Client: Which surface of the target does this nanobody cover?

Consultant: A largely helical face, with a neighbouring strand, of ABC-three component system middle component 7 from Pseudomonas. All structures and outcomes here come from computation rather than experiment.

Client: The target sequence, possibly a single domain, is: MITPNKFIPLKESALGKVELTYSLIDDNKSVGELYEANRSRYDSVEQFIYSIEILYLTEKVVFNELNGIISKC

The starting nanobody is: QVQLQESGGGLVQPGGSLRLSCAASGFTISNYVMGWFRQAPGKEREFVAASISGLDFTNYADSVKGRFTISTDNAKNTVYLQMNSLNSGDTAVYYCAAGRIFESLLTRAEGYVYWGQGTQVTVSS

With each chain numbered sequentially, not by an antibody scheme, where do they meet?

Consultant: In the binder's CDR2 loop, Leu55, Asp56, Phe57 and Asn59 cover a patch around target Val31, Gly32 and Val45. From CDR3, Phe102, Leu105, Leu106 and Thr107 lie along the target helix bearing Glu46, Ile49, Tyr50 and Glu53, while binder Glu110 pairs with target Lys6.

Client: How does the binder fare with p.Ile101Lys + p.Leu106Ile, in CDR3?

Consultant: The pair is predicted to be beneficial, and this candidate becomes the running best. Position 101 has no stable target contact before or after. Ile106 keeps target Ile49 but trades packing against Val45 and Glu46 for a backbone hydrogen bond to Glu46. Neither mutation can be credited alone.

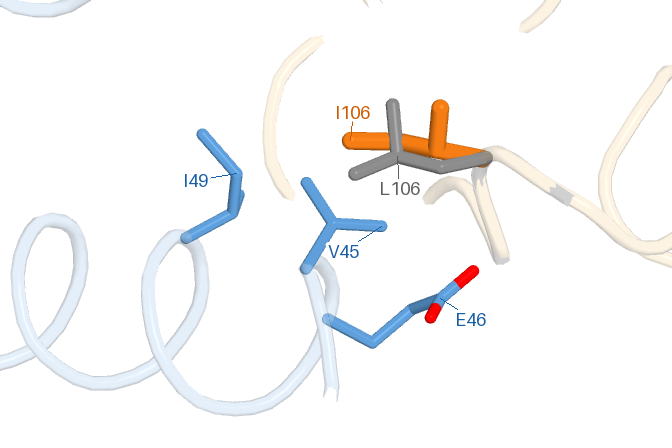
The p.Leu106Ile site, with the old side chain gray, the new one orange, and target Val45, Glu46 and Ile49 blue. In every panel, a dashed line is a polar contact in that particular model; the discussion ignores those that don't recur across predictions.

Client: What about p.Leu55Phe, in CDR2?

Consultant: It gives a poorer predicted binder than the running best. The ring still rests against target Val31 and Phe63, but of leucine's backbone hydrogen bonds to target Val31 and Gly32, only the latter survives. Extra bulk may disturb the backbone pairing.

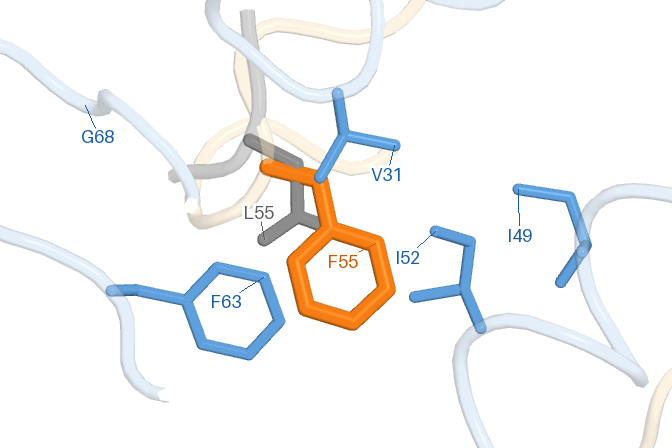
Mutation p.Leu55Phe among target Val31, Ile49, Ile52, Phe63 and Gly68.

Client: And reversing the adjacent charge with p.Asp56Lys?

Consultant: That is predicted to be deleterious. Lysine removes a like-charge approach to target Glu33 and reaches Asn67, but loses aspartate's hydrogen bond to target Ser30. That bond may be worth more than relief from repulsion.

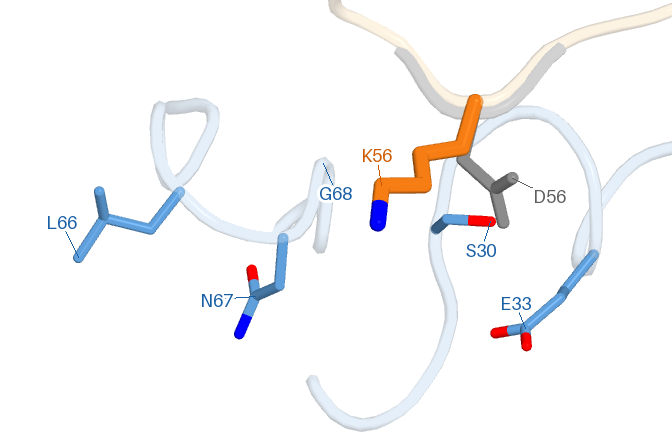
Mutation p.Asp56Lys beside target Ser30, Glu33 and Asn67.

Client: What does p.Gly54Ile do in the same loop?

Consultant: It is predicted to be severely damaging. Glycine grazes target Asn64, Glu65 and Gly68; isoleucine brushes Phe63 instead, and binder Leu55 loses its backbone bond to target Val31. The loop may need glycine's small size or backbone freedom.

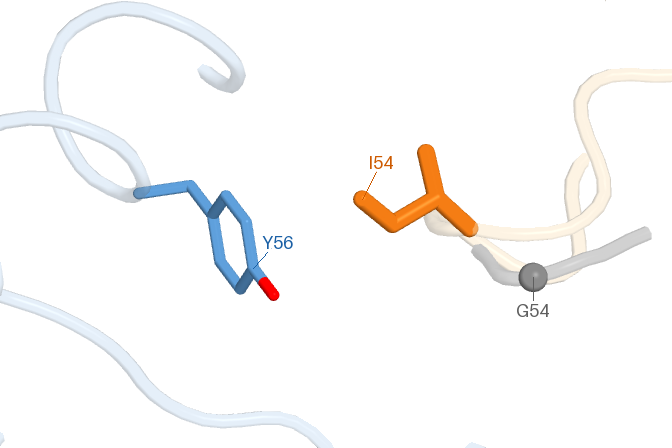
Mutation p.Gly54Ile near target Tyr56, with the old binder overlaid on the new pose.

Client: How about p.Ile52Val, also in CDR2?

Consultant: This candidate is a far poorer predicted binder. Either side chain only skims target Ile49, valine also Glu53. However, binder Leu55 loses both backbone bonds and shifts from target Val31 onto target Ile49, Ile52 and Glu53. The binder's Ile52 probably supports the loop's shape.

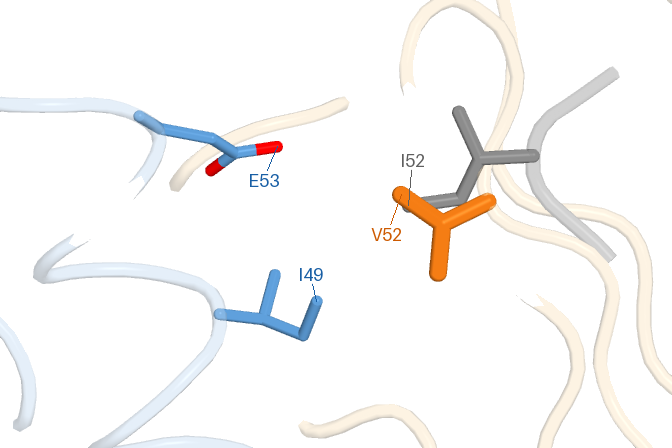
Mutation p.Ile52Val near target Ile49 and Glu53, with the old binder overlaid on the new pose.

Client: What if CDR2 gains a hydroxyl through p.Phe57Tyr?

Consultant: The change is predicted to be strongly deleterious. Phenylalanine nestles among target Gly32, Tyr35, Val45, Phe48 and Ile49, whereas the tyrosine candidate cannot be placed reliably. This hydrophobic pocket may offer a hydroxyl neither room nor a partner.

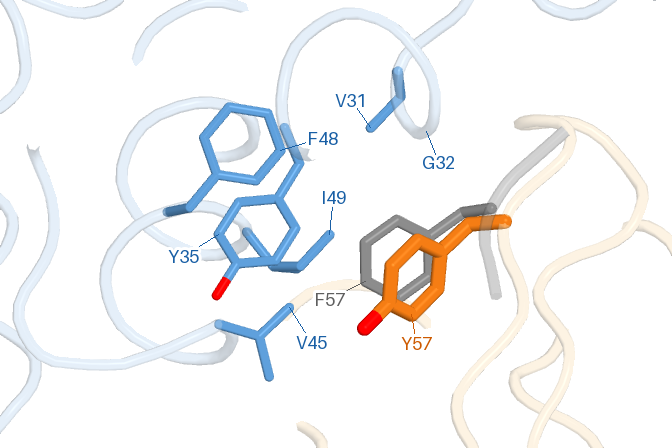
Mutation p.Phe57Tyr with target Val31, Gly32, Tyr35, Val45, Phe48 and Ile49.

Client: And p.Gly54Asn + p.Phe57Leu?

Consultant: Together they make a poorer predicted binder. Asn54 adds a backbone bond to target Gly68, but Leu57 misses target Tyr35 and Val45. Backbone bonds from binder Leu55 to target Val31 and binder Asp56 to target Gly32 also disappear. An underfilled pocket is plausible, though either mutation could be responsible.

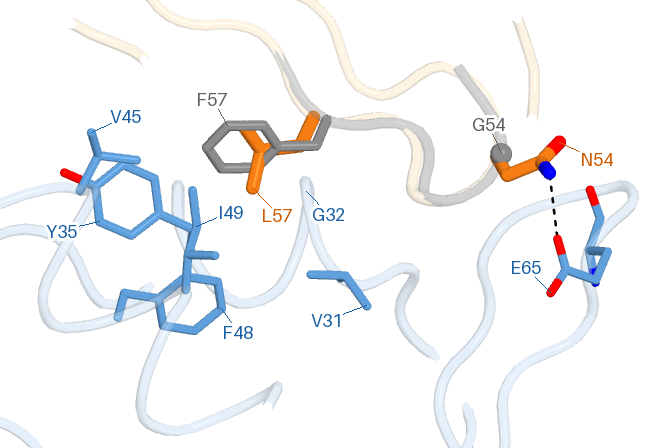
Mutations p.Gly54Asn + p.Phe57Leu with target Tyr35, Val45, Phe48, Ile49 and Glu65.

Client: What comes of p.Asn59Glu, further along CDR2?

Consultant: It is predicted to be advantageous and joins the two CDR3 mutations in the running best. Glutamate keeps asparagine's contact with target Val45 and adds a salt bridge to target Arg39. That attraction seems to outweigh the nearby negative charge of target Glu36, and binder Ile106 losing its contacts with target Glu46 and Ile49.

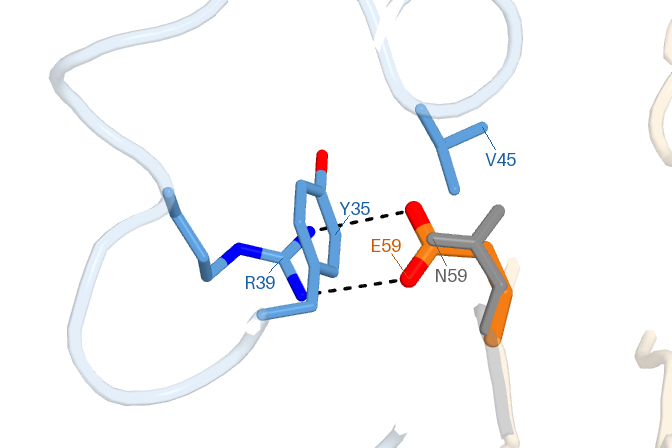
Mutation p.Asn59Glu beside target Tyr35, Arg39 and Val45.

Client: On that background, how does p.Phe57Val do?

Consultant: It yields a much poorer predicted binder. Of the whole pocket that phenylalanine touches, valine reaches only target Val31. Binder Leu55 and Asp56 also lose backbone bonds to target Val31 and Gly32, respectively, suggesting that a filled pocket steadies the neighbouring backbone.

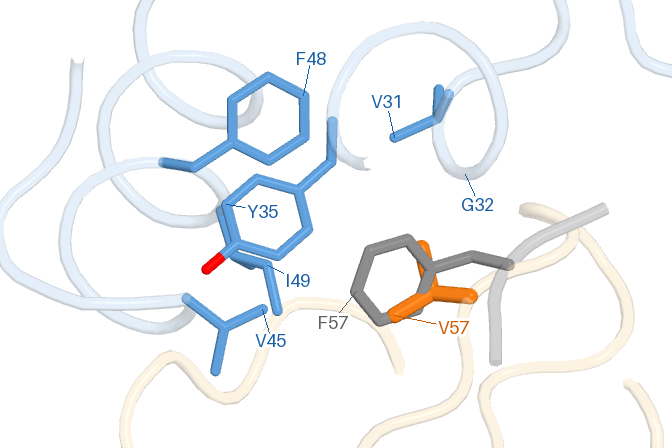
Mutation p.Phe57Val amid target Val31, Tyr35, Val45, Phe48 and Ile49.

Client: What about changing both loops with p.Leu55Gln + p.Thr107Phe?

Consultant: That combination is predicted to be highly damaging, and no trustworthy arrangement emerges. Glutamine puts a polar group where leucine meets target Val31 and Phe63, while phenylalanine lacks threonine's hydroxyl for bonding to target Glu46. Either could hurt.

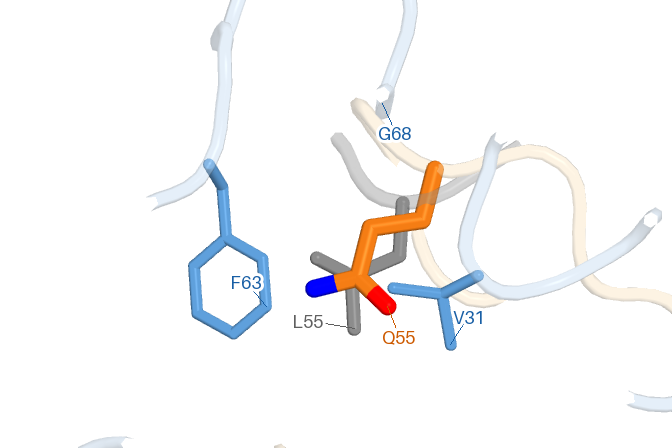
Mutation p.Leu55Gln, superimposed on the earlier pose, near target Val31, Phe63 and Gly68.

Client: And p.Gly54Gln + p.Phe57Asp?

Consultant: These are predicted to be severely deleterious. The binder's placement is too uncertain to describe new contacts. Burying a charge in phenylalanine's hydrophobic pocket is probably costly, but replacing Gly54 may contribute too.

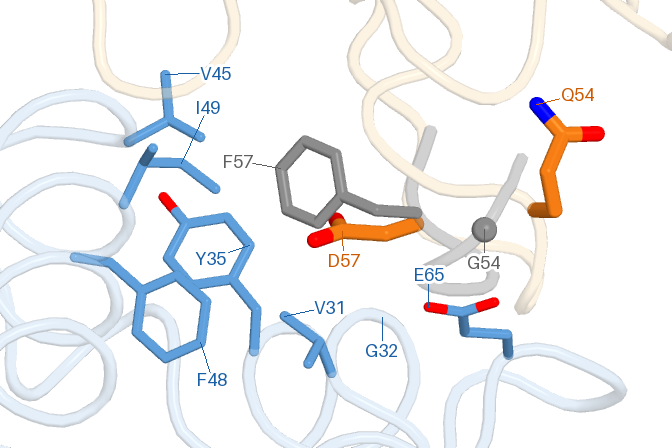
Mutations p.Gly54Gln + p.Phe57Asp, superimposed on the earlier pose, with target Tyr35, Phe48, Ile49 and Glu65.

Client: How does p.Leu55Lys compare with the running best?

Consultant: It is a far poorer predicted binder. Lysine keeps neither leucine's backbone bonds nor its packing against target Val31 and Phe63, and binder Ser104 leaves target Tyr50. A charge appears ill suited to leucine's nonpolar patch.

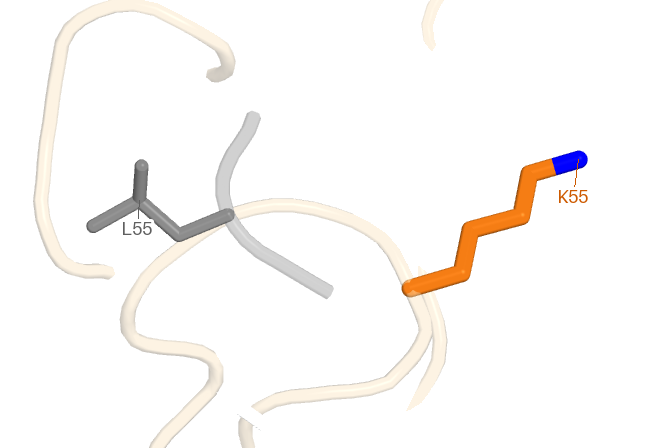
Mutation p.Leu55Lys, with the old binder overlaid on the new pose and no target residue near enough to draw.

Client: What happens when p.Asp56Gly removes a side chain?

Consultant: The removal is predicted to be deleterious. The backbone bond to target Gly32 remains, but the hydrogen bond and packing with target Ser30 go. As with lysine here, escaping the charge of target Glu33 apparently does not compensate.

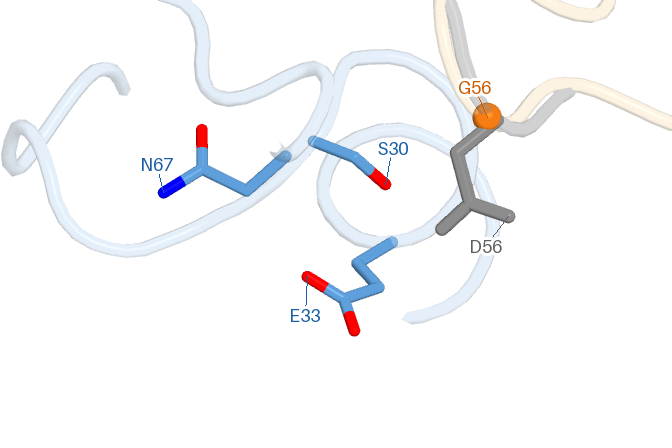
Mutation p.Asp56Gly beside target Ser30, Glu33 and Asn67.

Client: Back in CDR3, what about p.Lys101Leu?

Consultant: It is predicted to be very damaging. Lysine has no persistent target contact, while leucine settles against target Phe63 with the binder docked differently. The new hydrophobic contact may favor a less suitable arrangement, although the contacts do not establish why.

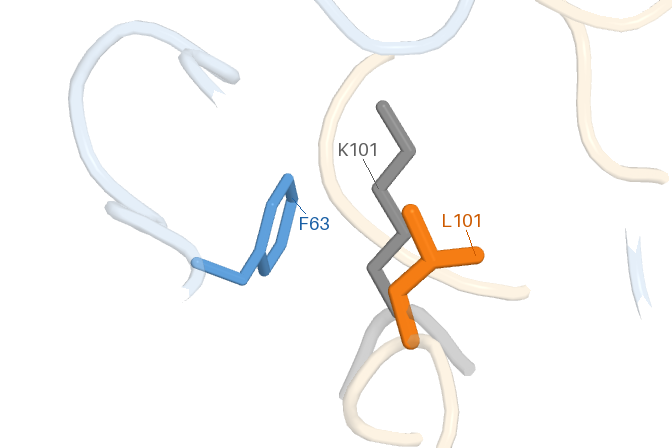
Mutation p.Lys101Leu near target Phe63, with the old binder overlaid on the new pose.

Client: And p.Phe57Met?

Consultant: Methionine makes a poorer predicted binder. It retains target Gly32, Tyr35, Phe48 and Ile49 but misses Val31 and Val45. Binder Ser104 and Ile106 gain contact with target Ile49, yet the same backbone bonds break as with valine. A flexible chain seems only a partial substitute for the flat ring.

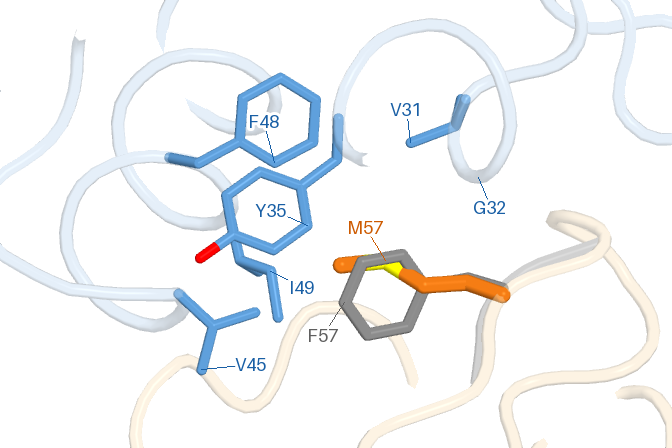
Mutation p.Phe57Met among target Val31, Gly32, Tyr35, Val45, Phe48 and Ile49.

Client: How do p.Leu105Phe + p.Thr107Ser fare in CDR3?

Consultant: They are predicted to be deleterious. Leu105 only grazes target Leu10 and Glu46, whereas Phe105 packs against both, plus target Phe7 and Tyr50. Ser107 keeps the hydrogen bond to target Glu46, and both it and binder Ile106 add backbone bonds there. However, binder Ser104 loses target Tyr50, and Ile106 loses target Val45. The added contacts may come at the expense of the loop's existing fit.

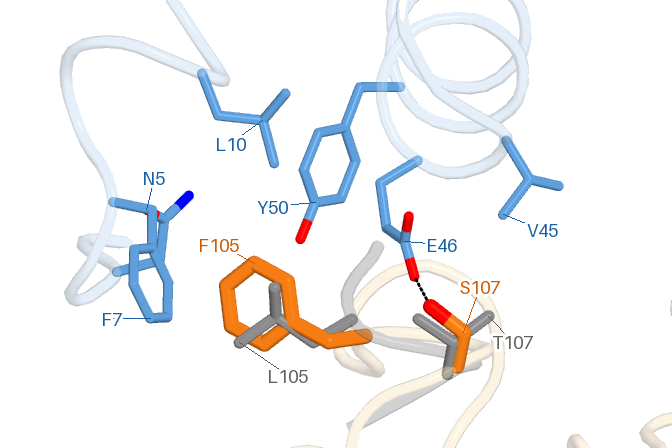
Mutations p.Leu105Phe + p.Thr107Ser with target Phe7, Leu10, Val45, Glu46 and Tyr50.

Client: What about p.Gly54Ile + p.Phe102Asp?

Consultant: This candidate is a much poorer predicted binder. Position 54 keeps its glancing contacts. Phe102 lies against target Glu53, Tyr56 and Phe63, while aspartate merely brushes the like-charged Glu53. That looks unfavorable, but p.Gly54Ile alone is already predicted to be severely damaging, so aspartate's share is unknown.

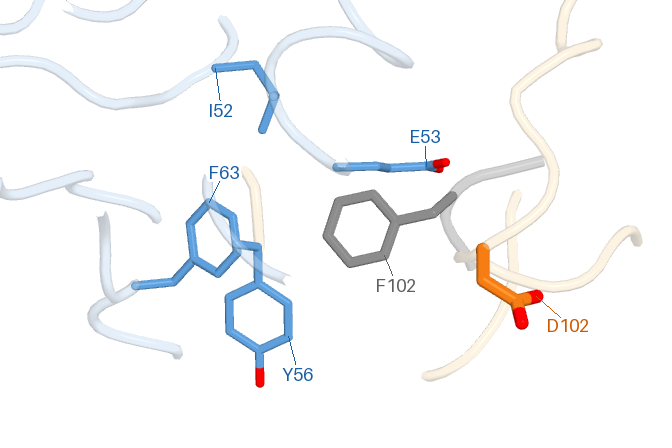
Mutation p.Phe102Asp beside target Ile52, Glu53, Tyr56 and Phe63.

Client: And p.Leu105Phe + p.Ile106Thr?

Consultant: The pair is predicted to be strongly deleterious. Thr106 gives up isoleucine's contact with target Val45, and Phe105 lies on target Val45 and Ile49 rather than near Leu10. Binder Ser104 again loses target Tyr50. The loop appears to shift, though the two effects cannot be separated.

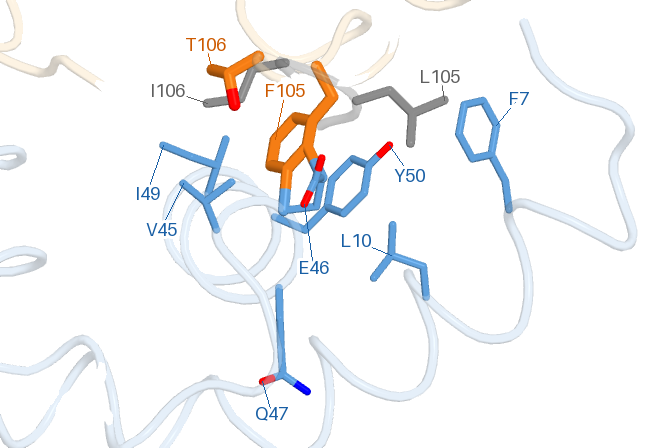
Mutations p.Leu105Phe + p.Ile106Thr with target Leu10, Val45, Glu46, Ile49 and Tyr50.

Client: What does p.Leu105Tyr do by itself?

Consultant: It is predicted to be damaging. Tyrosine only skims target Glu46 and loses leucine's light touch on Leu10. Binder Ile106 gains a backbone bond to target Glu46, but binder Phe102 and Ser104 lose target Tyr56 and Tyr50, respectively. Every candidate with a ring at 105 loses that Ser104 contact, suggesting that bulk here displaces neighbours.

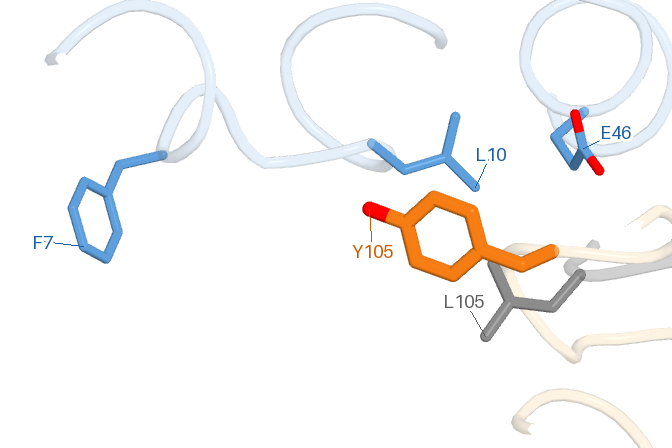
Mutation p.Leu105Tyr near target Phe7, Leu10 and Glu46.

Client: Which design comes out best overall?

Consultant: The one carrying p.Asn59Glu + p.Ile101Lys + p.Leu106Ile. It is a far better predicted binder than the start, with moderate confidence in its modelled interface.

Its sequence is: QVQLQESGGGLVQPGGSLRLSCAASGFTISNYVMGWFRQAPGKEREFVAASISGLDFTEYADSVKGRFTISTDNAKNTVYLQMNSLNSGDTAVYYCAAGRKFESLITRAEGYVYWGQGTQVTVSS

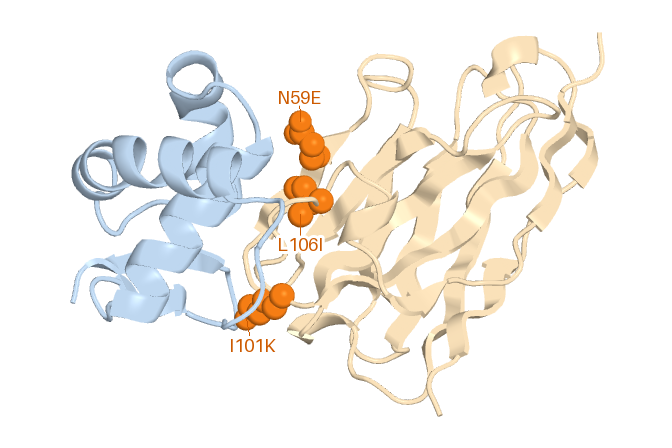
The whole final complex, with the target pale blue, the binder pale orange, and side chains that differ from the start as orange spheres.

Client: So what does this target want from a binder?

Consultant: The predictions favor a CDR2 whose backbone pairs with target Val31 and Gly32. On the binder, that goes with leucine at 55 against target Val31 and Phe63, aspartate at 56 bonding to target Ser30, and phenylalanine at 57 filling the hydrophobic pocket. Glutamate at 59, facing target Arg39, is the only gain traced to a single mutation. In CDR3, the favored design sets Phe102 against target Glu53, Tyr56 and Phe63, Ser104 against target Tyr50, Ile106 against target Val45, and Thr107 in a hydrogen bond with target Glu46.

The predictions argue against smaller or more polar residues at binder position 57, charge or extra bulk at 55, and aromatic rings at 105. They also favor keeping binder Ile52, Gly54 and Lys101, which hardly touch the target but may help position the residues that do.